The target is an I78 family peptidase inhibitor from Pseudomonas.

Target sequence: MTITIQPHYTDNEIVEMISDVIGLPYTDALREDVEARTLRIVRPDGPGHITTKDLRPERINLIVDDLQVIVDIKFY

Starting nanobody, numbered sequentially along the chain: QVQLVESGGGLVQPGGSLRLSCAASGITISNQILGWYRQAPGKQRELVARSLKDGSTVYADSVKGRFTISRDNDKSTVYLQMNSLKPEDTAVYYCNIITIDSETYRPRHSWGQGTQVTVSS

Structure prediction before any mutation:
């Protein structure tokens, strides 16, 4: 079965929905919560995090700084 | 328009103290993500401290217990108190504020010009 995951929201709508995570420390529990709320694949990206080389325009990347604070949200 | 102006840098002996200030205009700092970065010659800029939206603070391991970030909302000023200074703390120090655009919900970084700190005997 090919599931076309129609995003419930556009990328901009996703950013509006979860913008409150910007400024919070990253945790795996937060990643799981964002996945549940958005129905998107979510990963952290930044110092200390391993990224794959694939590109997925639907994937939410929680951009962290060196102190593991979420400072941006990107789609790739 | 947000403008950040740092001051308080200078020459200090090892073990000494300095307090850096960052005066912010065009913005209320009470709910913003605040930070201090530093850059030594020939090195990449590194994050030293942040003050988060909930009032908590986080620090790089190299400065924990020696540096304290704070804010004075009435003066729209961010501080970095630096104690027990070491030669490896020598760098240009930059203030950083992250705001969230109310229309796009995208973060915007504002930076100061930097202030030089030199720790030398």

All structures and binding changes here are computed predictions, not measurements.

## Mutant 1

Q: Is this binder predicted to be improved by R50T, Y59S, Y105L and P107N together?

A: It appears not; predicted binding worsens greatly, with no reliable pose. In the parent sequence, CDR2's R50 forms a salt bridge with target D65, and Y59 grazes target L67. In CDR3, Y105 lies against the target helix at V15, E16 and S19, hydrogen-bonding to E16, while P107 rests on target I22 and D72. No single mutation can be blamed.

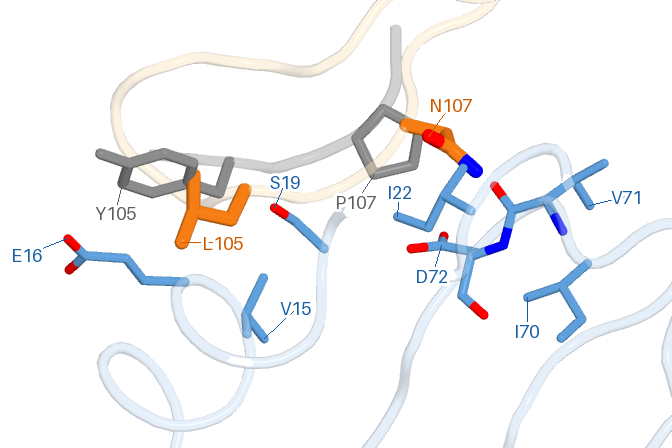
P107N and Y105L overlaid on the parent pose near target V15, E16, I22 and D72, with old side chains gray, new ones orange and target residues blue. Throughout, dashed lines are the polar contacts of just the one model drawn; the description keeps to bonds found in a majority of the models.

## Mutant 2

Q: In the model, does V58L weaken or strengthen association with the target?

A: It strengthens it greatly. This CDR2 position touches target loop residue L67 both before and after, and binder R50 now also leans on L67. The longer leucine probably fills this hydrophobic patch more snugly. V58L enters the parent sequence.

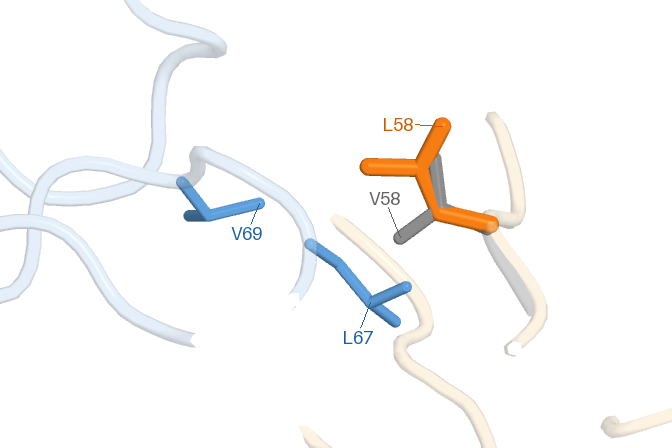
V58L beside target L67 and V69.

## Mutant 3

Q: Are R50Y, Y105D and R106S together expected to enhance or reduce affinity?

A: They are expected to reduce it sharply, and no credible pose emerges. Beyond removing R50's charge and Y105's ring, they replace CDR3's R106, which hydrogen-bonds to target N12 and touches V15. An aspartate near target E16 could also be repelled. The mutant is discarded.

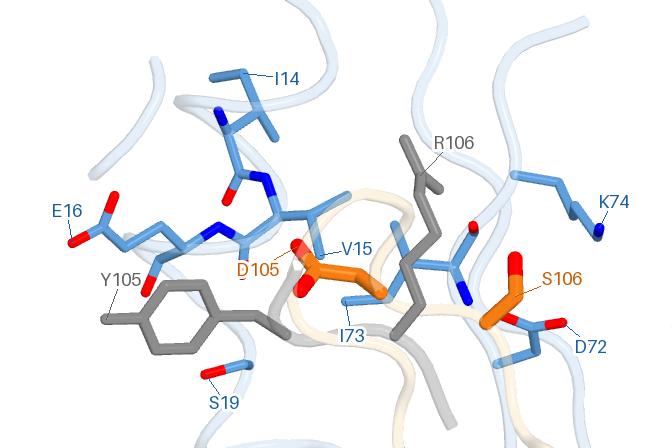
Y105D and R106S overlaid on the parent pose near target V15, E16 and S19.

## Mutant 4

Q: Does Y105P improve the binder's predicted affinity?

A: It appears not; binding is modelled as far worse, without a dependable pose. Proline probably cannot cover target V15, E16 and S19 as the aromatic ring does, and it may distort CDR3. The parent sequence keeps Y105.

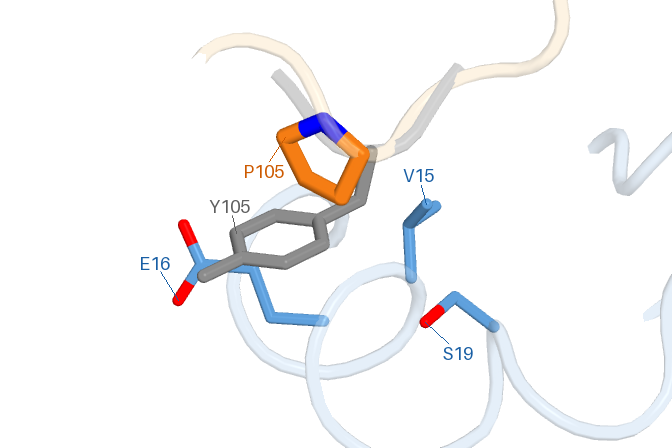
Y105P beside target V15, E16 and S19.

## Mutant 5

Q: Do R50K, L52F, Y59W and R106K together weaken or strengthen the modelled association?

A: They weaken it severely, leaving the pose uncertain. The parent's L52, in CDR2, sits against target P25 and V69, where a ring may be too bulky. The lysines keep the charge of both arginines but change their reach and hydrogen bonding. These effects cannot be separated, and none of the mutations is kept.

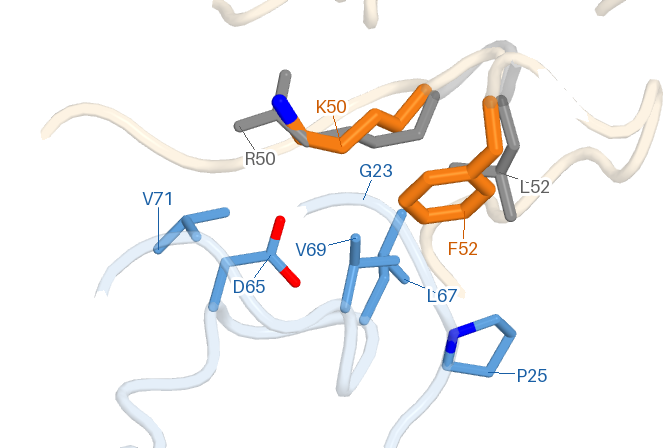
R50K and L52F overlaid on the parent pose near target P25, D65, L67 and V69.

## Mutant 6

Q: Is combining I33F, S56T, Y105G and H109E expected to enhance or reduce affinity?

A: It is expected to reduce it greatly, with no trustworthy pose. Binder S56 and H109 have no steady target contacts, but CDR1's I33 meets the target loop at I22 and G23. Crowding there, or losing Y105's whole side chain, could explain the result. The parent sequence stands.

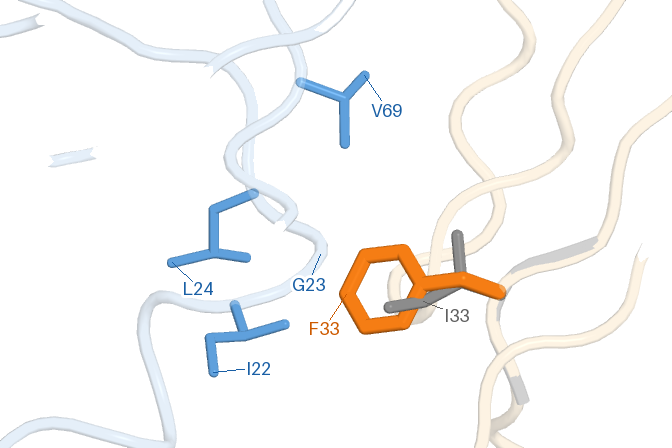
I33F overlaid on the parent pose near target I22, G23 and V69.

## Mutant 7

Q: Is the binder predicted to be improved by Y105L alone?

A: It appears not; predicted binding worsens. Leucine still touches target E16 but gives up the hydrogen bond and the contacts with V15 and S19. Neighbouring binder R106 also loses target N12 and V15, suggesting that the ring helps seat this stretch of CDR3 on the helix. Y105 stays.

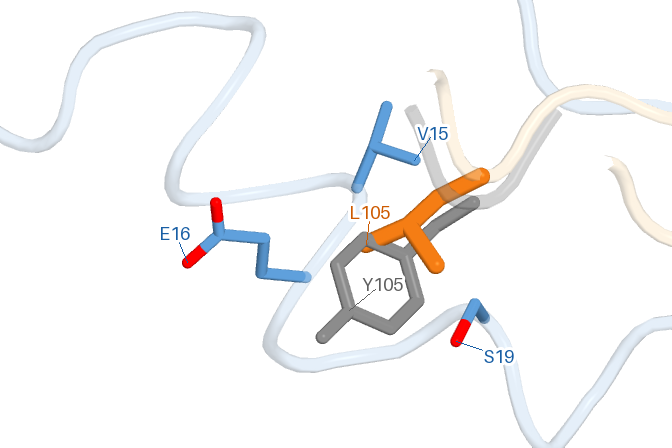
Y105L beside target V15, E16 and S19.

## Mutant 8

Q: Does L52F alone weaken or strengthen the computed association?

A: It weakens it drastically, and the binder finds no convincing pose. Phenylalanine is hydrophobic like leucine, so the likely problem is shape: the space against target P25 and V69 may not admit a rigid ring. L52 is retained.

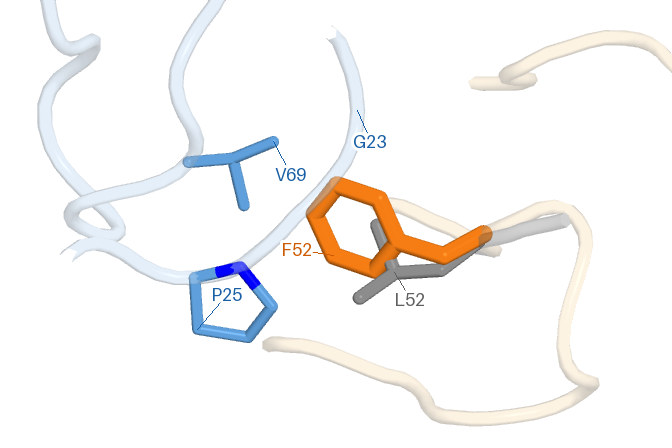
L52F overlaid on the parent pose near target G23, P25 and V69.

## Mutant 9

Q: Are L34V, L58E and P107V together expected to be affinity-enhancing or affinity-reducing?

A: They are expected to be strongly reducing, with the pose unresolved. Binder L34 has no steady target contact. L58E puts a charge where leucine meets hydrophobic target L67, and P107V removes the rigid ring resting on target I22 and D72. Either is a plausible cause, and the mutant is dropped.

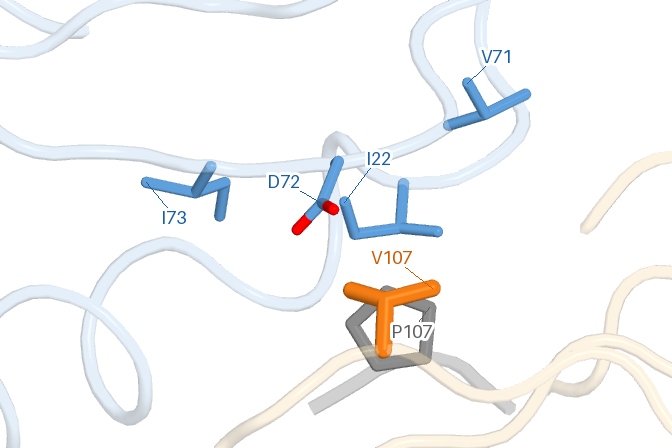
P107V beside target I22, V71 and D72.

## Mutant 10

Q: Is this binder predicted to benefit from R50G?

A: It appears not; predicted binding falls steeply, with no reliable pose. Glycine can neither pair with target D65 nor lean on L67. This single mutation suggests that R50 is an anchor, though it does not separate charge from packing. R50 remains.

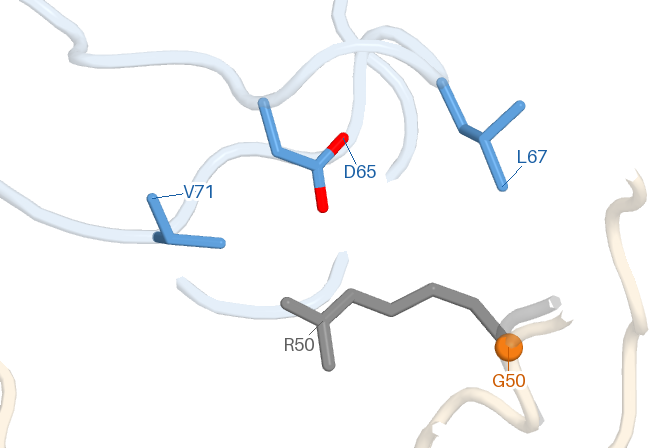
R50G overlaid on the parent pose near target D65, L67 and V71.

## Mutant 11

Q: Does R106E weaken or strengthen the modelled association?

A: It weakens it. Arginine hydrogen-bonds to target N12 and touches V15, whereas glutamate makes no lasting contact. It is shorter, cannot donate that hydrogen bond, and may be unwelcome near an acidic helix. The parent sequence keeps R106.

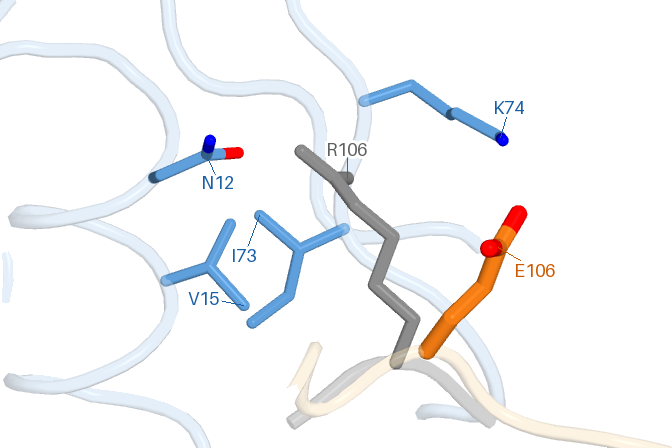
R106E beside target N12 and V15.

## Mutant 12

Q: Are Q32K, I33L, T99A and Y105F together expected to enhance or reduce affinity?

A: They are expected to enhance it. Binder position 33 keeps target G23 and trades I22 for V69, while binder K53 gains a contact with G23. F105 still covers target V15 and E16, although the S19 contact and the hydrogen bond are gone, so the ring seems to matter more than the hydroxyl. Binder positions 32 and 99 make no steady contact before or after. No single mutation earns the credit, and all four join the parent sequence.

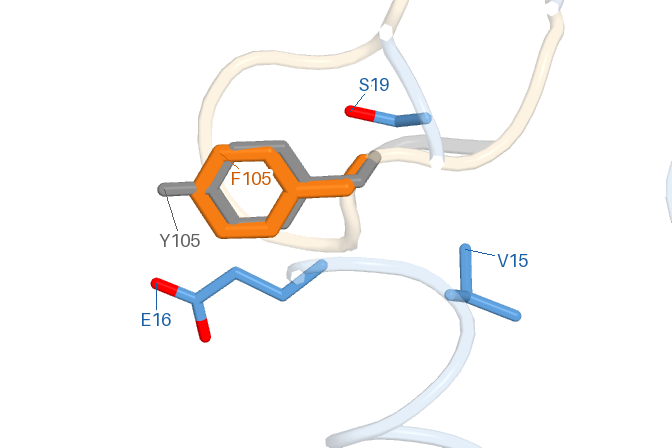
Y105F beside target V15, E16 and S19.

## Mutant 13

Q: Do R50K, L52Y, I100K and P107D together improve predicted binding?

A: It appears not; it becomes far worse, with no credible pose. Binder I100 and P107 both touch hydrophobic target I22, and both become charged, with the new aspartate possibly repelled by target D72. The mutant also alters the R50 salt bridge and again puts a ring at 52. Any of these could contribute, and none is kept.

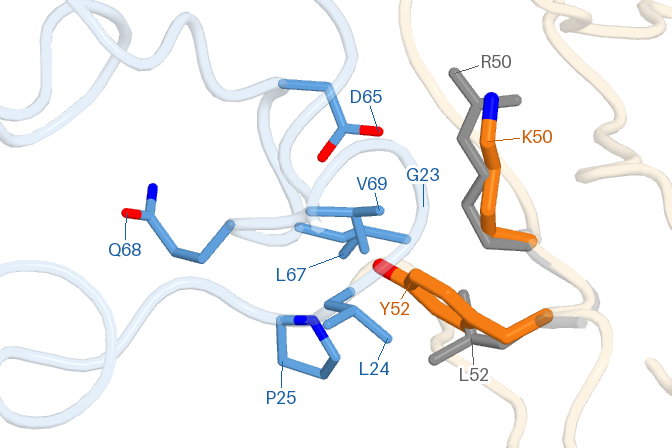
L52Y and R50K overlaid on the parent pose near target P25, D65, L67 and V69.

## Mutant 14

Q: Do R50G, L58M and F105L together weaken or strengthen the computed association?

A: They weaken it greatly, leaving no dependable pose. Glycine at 50 and leucine at 105 were each unfavorable alone, presumably through lost contacts with target D65 and L67 and with the helix. That leaves methionine's fit against L67 unknown. The parent sequence is unchanged.

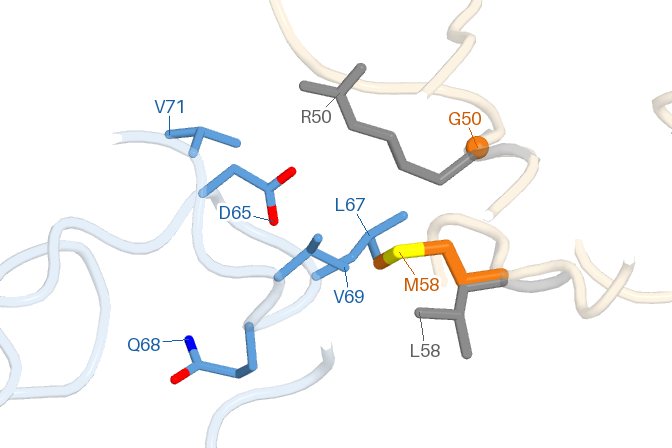
L58M and R50G overlaid on the parent pose near target D65, L67 and V69.

## Mutant 15

Q: Are I100V, R108K and H109E together expected to be affinity-enhancing or affinity-reducing?

A: They are expected to be enhancing. Within CDR3, the smaller V100 keeps its contact with target I22, position 108 still has no steady partner, and position 109 loses a faint touch on target V71. These contacts do not explain the gain. All three mutations enter the parent sequence.

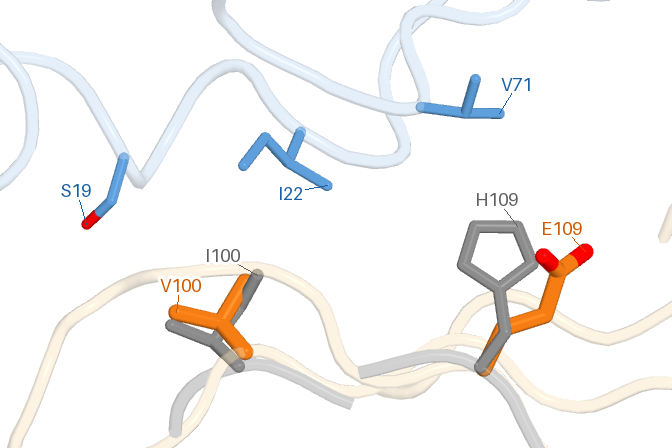
I100V and H109E near target S19, I22 and V71.

## Mutant 16

Q: Is the binder predicted to be improved by Y59F, I98V and F105L together?

A: It appears not; predicted binding worsens. Binder F59 grazes target L67 just as tyrosine does. CDR3's I98 sits against target V71, but valine only brushes V71 and I22. L105 loses target V15, and binder R106 loses its hydrogen bond to N12, echoing mutant 7. Looser packing at either 98 or 105 may be responsible, and the mutant is set aside.

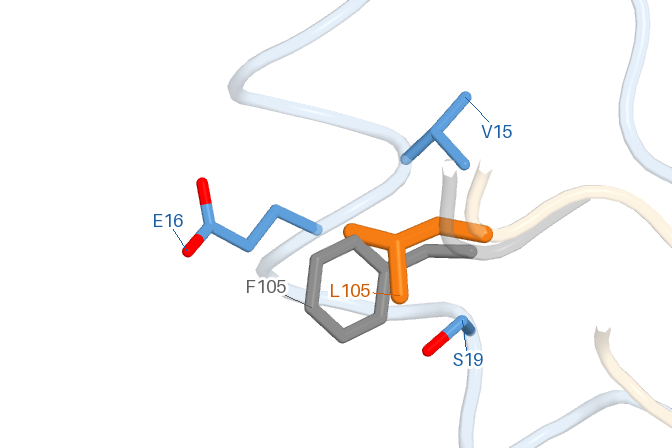
F105L beside target V15, E16 and S19.

## What this target wants

The best design is mutant 15, which carries Q32K, I33L, V58L, T99A, I100V, Y105F, R108K and H109E. It has a confidently modelled interface and is predicted to bind far better than the starting nanobody.

Final sequence: QVQLVESGGGLVQPGGSLRLSCAASGITISNKLLGWYRQAPGKQRELVARSLKDGSTLYADSVKGRFTISRDNDKSTVYLQMNSLKPEDTAVYYCNIIAVDSETFRPKESWGQGTQVTVSS

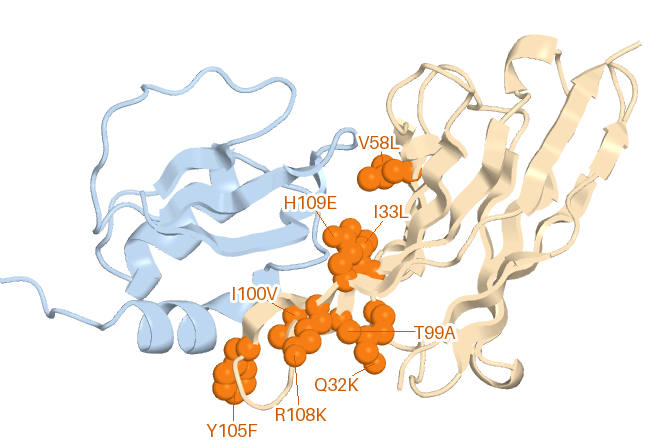
The final complex, with the target pale blue, the binder pale orange and side chains that differ from the start as orange spheres.

Around target D65 and L67, the predictions favor arginine at binder position 50 for its salt bridge and packing, and leucine over valine at 58, alongside framework L47. Across the target's loop and strand, they favor aliphatic side chains: L52 on P25 and V69, L33 on G23 and V69, I98 on V71, and V100 and P107 on I22. Binder K53 hydrogen-bonds to the backbone of target D20 and I22, though it was never varied. On the target helix, they favor an aromatic ring at 105 over V15 and E16, with R106 reaching N12.

The predictions argue against glycine at 50, phenylalanine at 52, leucine or proline at 105, and glutamate at 106, each unfavorable alone. Charges at 58, 100 or 107 also look risky, although they were tried only alongside other mutations.